Nanobody variants against a bacterial eL8/eL30/eS12/Gadd45 domain protein

The nanobody covered a surface formed by the end of a helix, the proline-containing loop after it, and a helix and tail near the target's C-terminus. The target was a bacterial ribosomal protein eL8/eL30/eS12/Gadd45 domain-containing protein. All structures and effects on binding came from prediction, not from laboratory measurement.

Target sequence: MSNRTRRRLRLRPTLPSTKRSRVKAKRRAETLRLLGLARRAGAVAPGTDAARRSVRRGEARLVLMAGDASGVQLDKIRKELKKRPIPQAILGDRATLGAAIGKAPLAAVAVTDESFATRLLQDLEHEIEVASDVEGQR

Starting nanobody: QVQLQESGGGLVEAGGSLRLSCLGSGLISDFLFVGWFRQAPGKEREFVASIKIRGGSTNYADSVKGRFTISRDNAKNTVYLQMSSLKPEDTAVYYCAGYGTRFGVVWGQGTQVTVSS

Folding the sequences together gives this model.
Amino acid sequence: MSNRTRRRLRLRPTLPSTKRSRVKAKRRAETLRLLGLARRAGAVAPGTDAARRSVRRGEARLVLMAGDASGVQLDKIRKELKKRPIPQAILGDRATLGAAIGKAPLAAVAVTDESFATRLLQDLEHEIEVASDVEGQR
Amino acid sequence: QVQLQESGGGLVEAGGSLRLSCLGSGLISDFLFVGWFRQAPGKEREFVASIKIRGGSTNYADSVKGRFTISRDNAKNTVYLQMSSLKPEDTAVYYCAGYGTRFGVVWGQGTQVTVSS
């Protein structure tokens, strides 16, 4: 019997959007794994200060922020991003983002390699924002 | 390789309107998004508006919401910024900029917008 049947029995689905939720969770897990590969390849500036520096230096290709990061922590990097058309997205929470790259909880991470950023952007297509106050996605 | 060129700037009275155009030397459809930034004398450059090329979703700075509209015309390979209800505070050099996965960030040369009181 298919794995789909077993998963339905364990999940006890009750809502029409359950399939959409699983697809979104799978895509997020794949994106986080790719971020881990980028870290091991030296293509990541982890943490708000390192990410901010990489944006200022023109090295950042993509900035990922935790959904539960404090506004105060993110304000400094958002100020730099308002000056530049660098893509940004919310990816997980601080614990999830830190774990993806083998570190303690982090508010932000910059991806500094074009190839990794391109692959990550493909996964994040519908969640990408540019150089603005992302109030609904804190 | 890919270049962006702004046009449509000029002098306009407060309350007036202008439409800026951003023409690409390559296909606009190759960008993930295109946006407008502006820089007033003595100030840092700031975001104005952006549009995702696929899907057409838009985003605006709070200072321009309700007055400016960003749009695209893929057939003409152009992104527009319709500016209405202009204020002296909107005076700046306006830059078109875009991001594409094959070429990174691309900036235009800028076009001056001057709003007189």

Numbering ran sequentially along each chain, without an antibody scheme. At the start, binder F33, F37, A97, V105 and W107 gathered around target P85, while binder L32 and Y99 lay against target L121. Binder E44 formed a salt bridge with target K83. Each variant was made from the template, meaning the best design up to that point.

Variant 1. Following R54→K and T101→D, the complex was predicted to be far less stable. In the template, R54 in CDR2 formed a salt bridge with target E125, and T101 in CDR3 rested on target T118. The variant could not be placed reliably, so its contacts were unknown. Lysine kept the positive charge, whereas aspartate may have been repelled by nearby target E114, but the two effects were not separated.

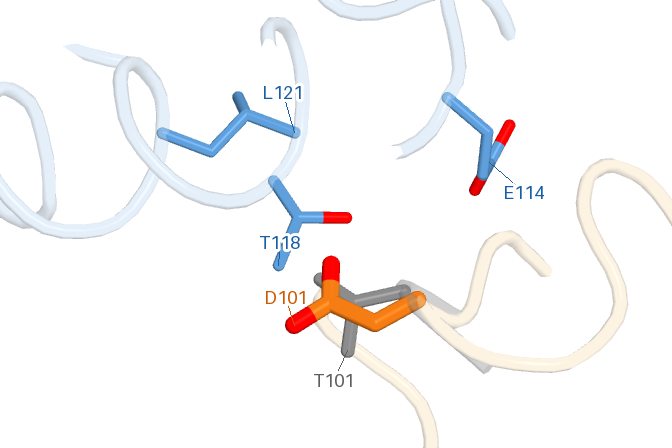
T101→D overlaid on the template, with the old side chain gray, the new one orange, and target E114, T118 and L121 blue. Each close-up shows one of several predicted models, with close polar atoms joined by dashes; the text goes by what most predictions agree on, which may be fewer bonds.

Variant 2. The K52→Y variant was expected to lose much of its affinity for the target. K52 in CDR2 had donated a hydrogen bond to the backbone of target I128, and no dependable arrangement emerged with tyrosine. A rigid ring probably could not reach the tail's backbone the way a slender, flexible lysine did.

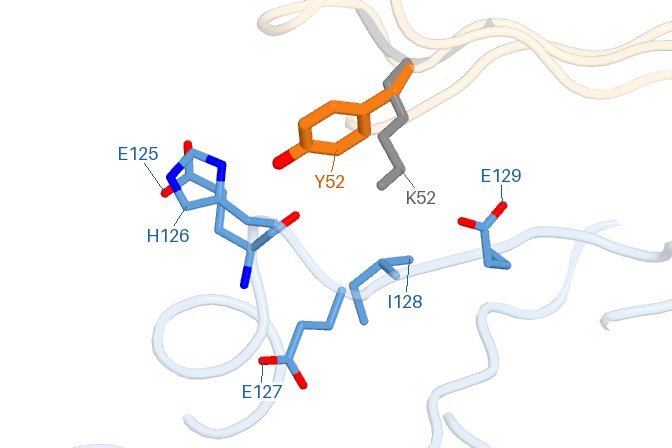
K52→Y overlaid on the template, beside target residues E125 to E129.

Variant 3. For G55→D with Y99→L, the computed binding call was greatly weakened relative to the template. G55 had no regular partner, but the Y99 ring in CDR3 lay against target P87 and L121. The variant's position was uncertain. Leucine may have been too small to span loop and helix, although replacing the glycine could also have strained CDR2.

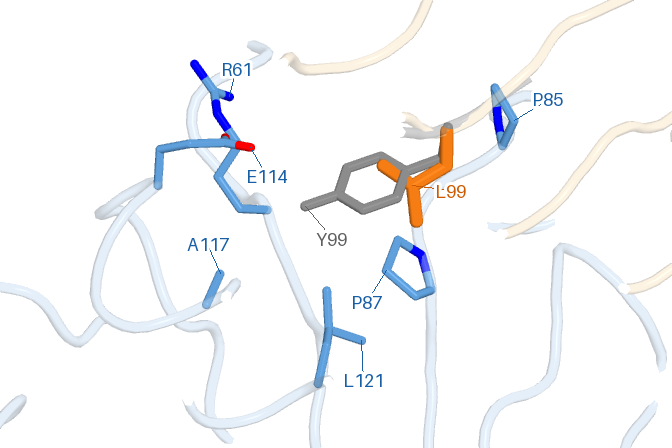
Y99→L overlaid on the template, among target residues including R61, P87 and L121.

Variant 4. Together, N59→Y and G100→P made predicted binding much weaker. Binder N59 had only grazed target V130 and S132, and binder G100 had made no lasting contact. The new complex was poorly defined, and those sparse contacts did not explain the loss. Crowding by tyrosine and a backbone restricted by proline were both possible.

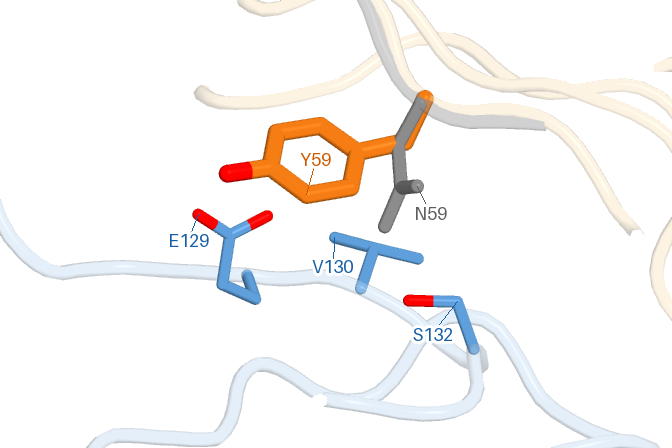
N59→Y overlaid on the template, near target E129, V130 and S132.

Variant 5. Applied to this binder, T101→D and G104→K were predicted to be highly detrimental. T101 had sat against target T118, with G104 just reaching target E114. No trustworthy binding geometry remained. Aspartate at 101 had now appeared in two failed variants, though never alone, and placing a positive charge near the target's glutamate had not rescued it.

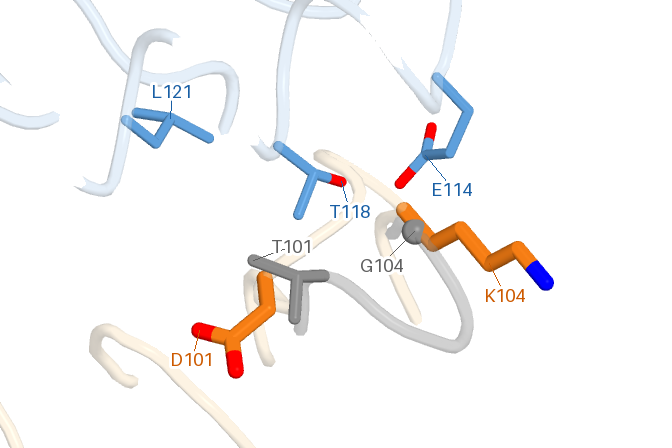
T101→D and G104→K overlaid on the template, with target E114, T118 and L121.

Variant 6. Modelled binding with L32→D and G104→D worsened sharply. L32 in CDR1 had made a hydrophobic contact with target L121, and G104 had skimmed target E114. The variant found no clear seat. One aspartate would have faced a nonpolar surface and the other a like charge, so either could have been responsible.

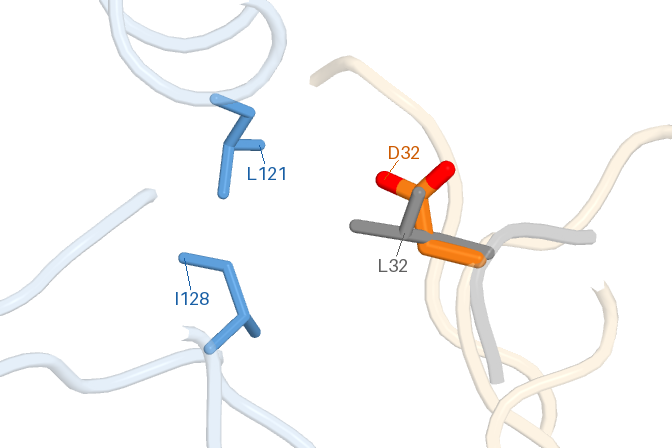
L32→D overlaid on the template, next to target L121 and I128.

Variant 7. After T101→S, the modelled complex was about as stable as before. Serine rested on target T118 as threonine had, suggesting that the methyl group was dispensable. Binder N59 and Y99 gained hydrogen bonds to the backbones of target V130 and R61, respectively, without a net benefit. The starting design remained the template.

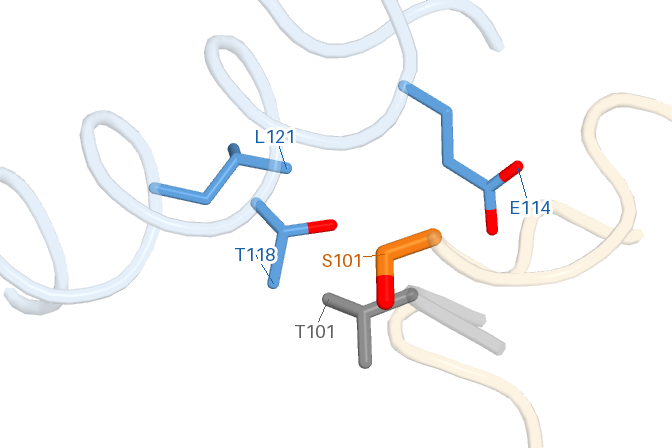
T101→S with target E114, T118 and L121.

Variant 8. The variant carrying R54→K and G55→S was predicted to gain affinity. K54 kept the salt bridge to target E125, and S55, like the glycine, had no consistent partner, so the contacts did not account for the gain. The result did point toward T101→D as the likelier problem in variant 1. Both mutations entered the template.

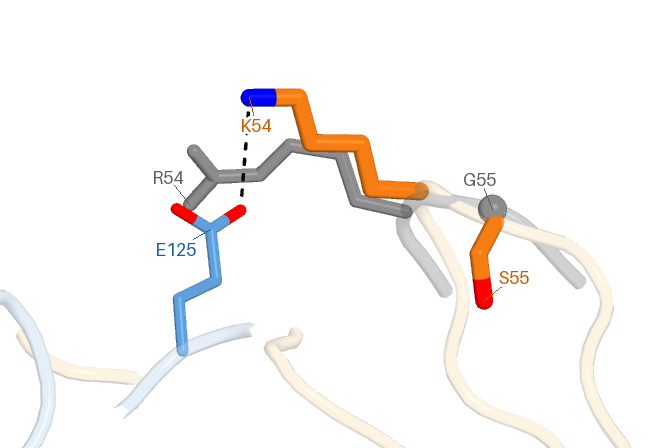
R54→K and G55→S with target E125.

Variant 9. For T101→K, the prediction was much weaker binding than the template's. Threonine had lain against target T118, and the lysine variant could not be positioned with confidence. Since serine had been tolerated, a long, charged side chain seemed a poor fit for the way CDR3 met the helix in this template.

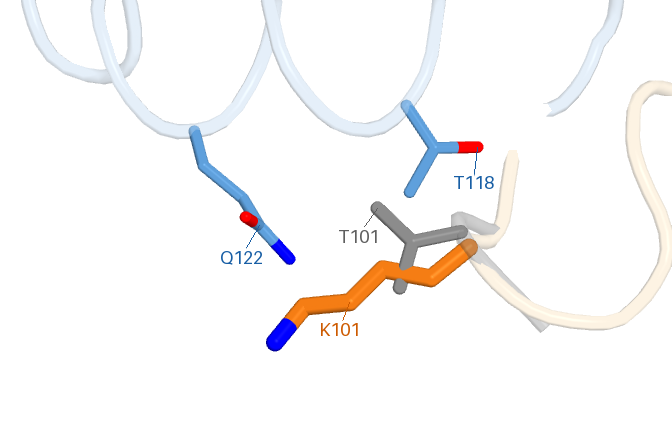
T101→K overlaid on the template, near target T118 and Q122.

Variant 10. K52→M with Y99→G made computed binding weaker. In this template, K52 both bonded to the backbone of target I128 and formed a salt bridge with target E129, while Y99 covered target P87 and L121. The variant's contacts could not be read reliably. Methionine lacked the charged amine and glycine lacked the ring, so both were plausible causes.

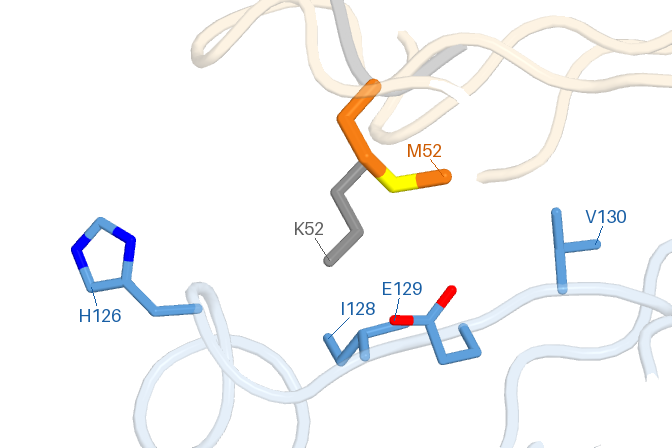
K52→M overlaid on the template, with target H126, I128, E129 and V130.

Variant 11. G104→R was predicted to be strongly detrimental to binding. Glycine had made only glancing contact with target E114, and although arginine might have paired with that glutamate, no convincing complex formed. Variants with lysine, aspartate and arginine here had all fared badly, suggesting that glycine's small size or backbone freedom mattered more than charge.

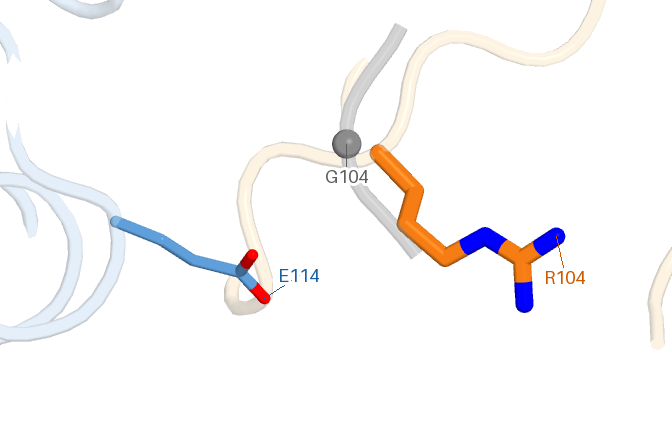
G104→R beside target E114.

Variant 12. Predicted binding with V105→P improved greatly. Valine in CDR3 had touched target P85, whereas proline settled against target R61 and I86. Binder Y99 also came to rest on target R61, the backbone of binder F103 formed a hydrogen bond with target E114, and binder N59 bonded to the backbone of target V130. Binder T101 lost its packing against target T118. Proline may have held CDR3 in a shape that fitted the surface better, and it was carried forward.

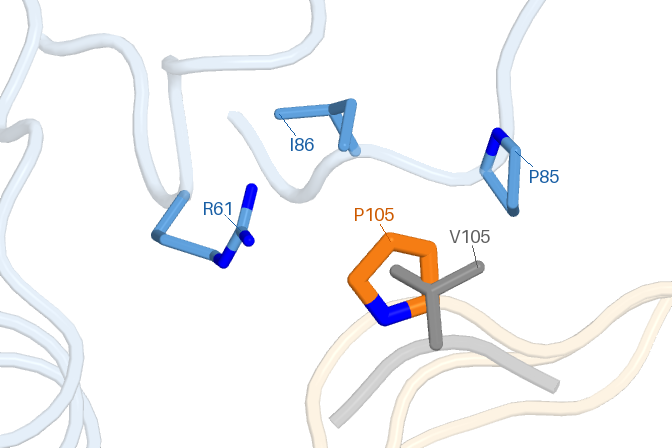
V105→P with target R61, P85 and I86.

Variant 13. Following Y99→S and P105→S, the computed complex was much less stable. Y99 had hydrogen-bonded to the backbone of target R61 and lain against target R61, P87 and L121, while P105 had met target R61 and I86. The variant had no well-defined placement. Two small polar residues probably left this patch poorly covered, but their shares of the loss were unknown.

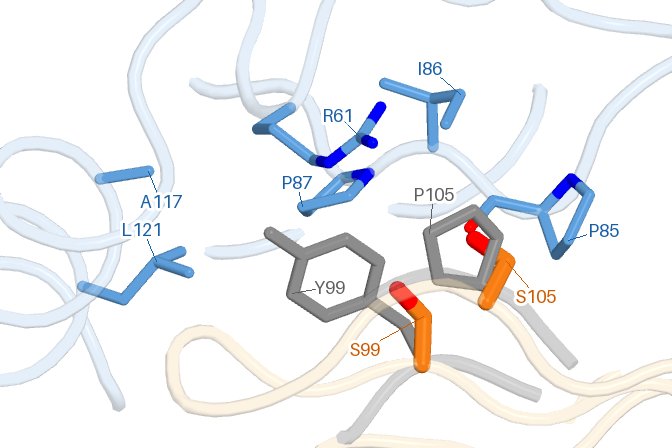
Y99→S and P105→S overlaid on the template, among target residues including R61, I86, P87 and L121.

Variant 14. The variant with Y99→F and T101→G was expected to lose a great deal of affinity. Phenylalanine lacked the hydroxyl that presumably made the bond to the backbone of target R61. T101 had bonded to target T118 through its own backbone, which glycine could have loosened. No reliable structure was obtained to distinguish these explanations.

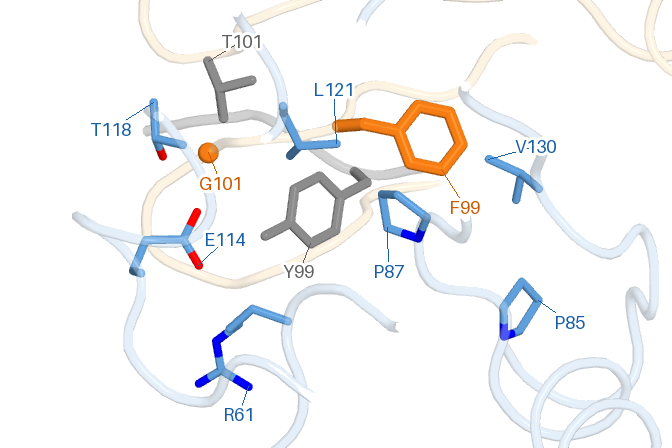
Y99→F and T101→G among target residues including R61, P87, T118 and L121.

Variant 15. For R102→K, the computed binding call was essentially unchanged. Arginine had brushed target E114, and lysine brushed target E114 and T118. Exchanging one positive residue for another at the rim of the interface apparently mattered little, and the template was left as it was.

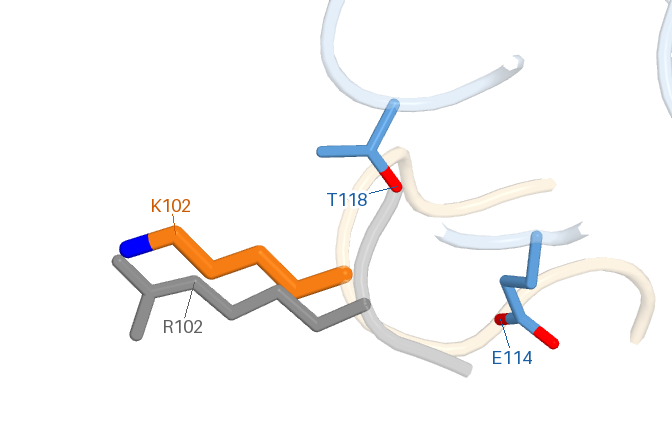
R102→K near target E114 and T118.

Variant 16. T101→K combined with R102→K made predicted binding stronger. Position 101 gave up its backbone hydrogen bond to target T118 for light contact with target T118 and E125, while K102 again lay loosely by target E114 and T118. Added positive charge may have suited this acidic helix, though no salt bridge appeared at either position. T101→K had failed in variant 9, so its effect seemed to depend on P105, K102 or both. The two lysines joined the template.

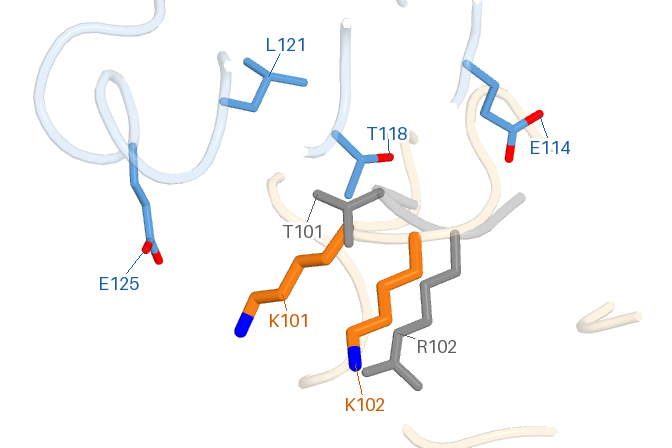
T101→K and R102→K with target E114, T118, L121 and E125.

Variant 17. Applied to this template, D30→S was predicted to be very harmful to binding. Neither aspartate nor serine at this CDR1 position touched the target consistently, yet the binder sat differently on it. Direct contacts offered no explanation, though the aspartate may have helped shape the binder's own loops.

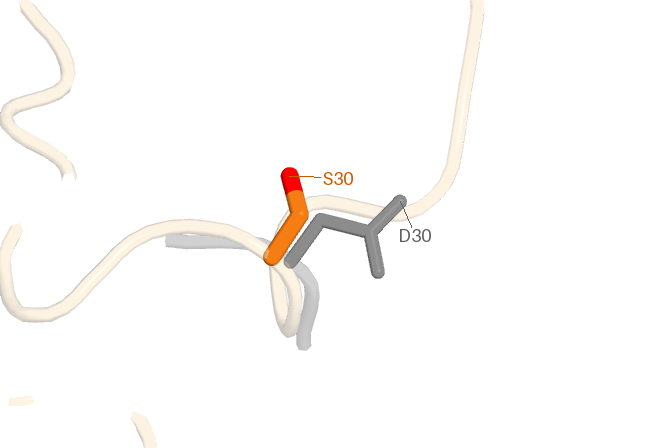
D30→S with the template overlaid on the variant's pose and no target residue near enough to draw.

Variant 18. Modelled binding with F33→W worsened markedly. F33 in CDR1 had fitted between target P85, I86 and P87 in the loop and target I128 and V130 in the tail. Tryptophan instead lay on target K83, R84 and P85. Binder F37 lost its contact with target K82, and binder R45 lost its hydrogen bond to the backbone of target K83, along with a like-charge approach to target R84. The larger ring probably did not fit between loop and tail, and it was not kept.

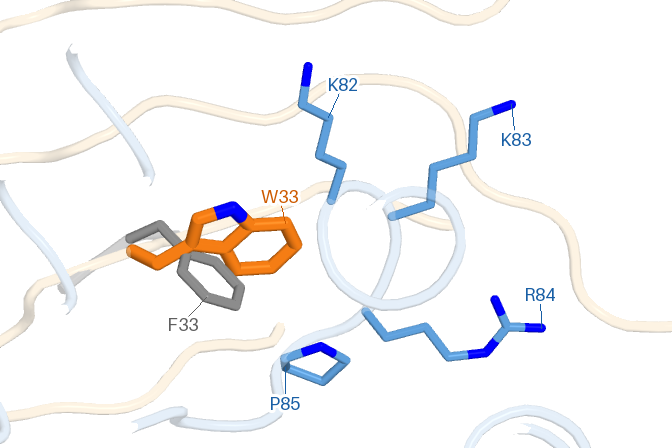
F33→W with target K82, K83, R84 and P85.

The best design overall was variant 16, which carried R54→K, G55→S, T101→K, R102→K and V105→P. Its interface was modelled with confidence, and it was predicted to bind far better than the starting nanobody.

Final nanobody: QVQLQESGGGLVEAGGSLRLSCLGSGLISDFLFVGWFRQAPGKEREFVASIKIKSGSTNYADSVKGRFTISRDNAKNTVYLQMSSLKPEDTAVYYCAGYGKKFGPVWGQGTQVTVSS

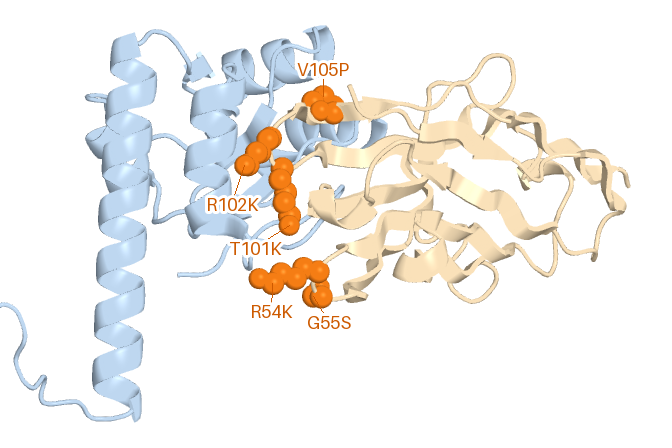
The whole final complex, with the target pale blue, the binder pale orange and the side chains that differ from the start as orange spheres.

The predictions favored a binder that wrapped the target's P85–P87 loop in nonpolar side chains. On the binder, this meant phenylalanine rather than tryptophan at 33, proline rather than valine at 105, and tyrosine at 99 to supply both a ring and a hydrogen bond. Binder F37, A97 and W107 completed that cover, and binder L32 met target L121. Positions 32 and 99 were only changed alongside others, so the evidence for them was less direct.

Around this core, the favored design used a lysine at 52 to hold target I128 and E129, and its unvaried framework residues E44, R45 and F47 engaged target K82 and K83. Facing the acidic helix, the models preferred glycine at 104 and, with P105 present, lysines at 101 and 102. They also favored the binder's K54 and S55 as a pair. They disfavored variants with aspartate at 32, 101 or 104, long basic side chains at 104, or replacements for K52 or Y99. They also penalized serine in place of binder D30, even though that residue had no steady partner on the target.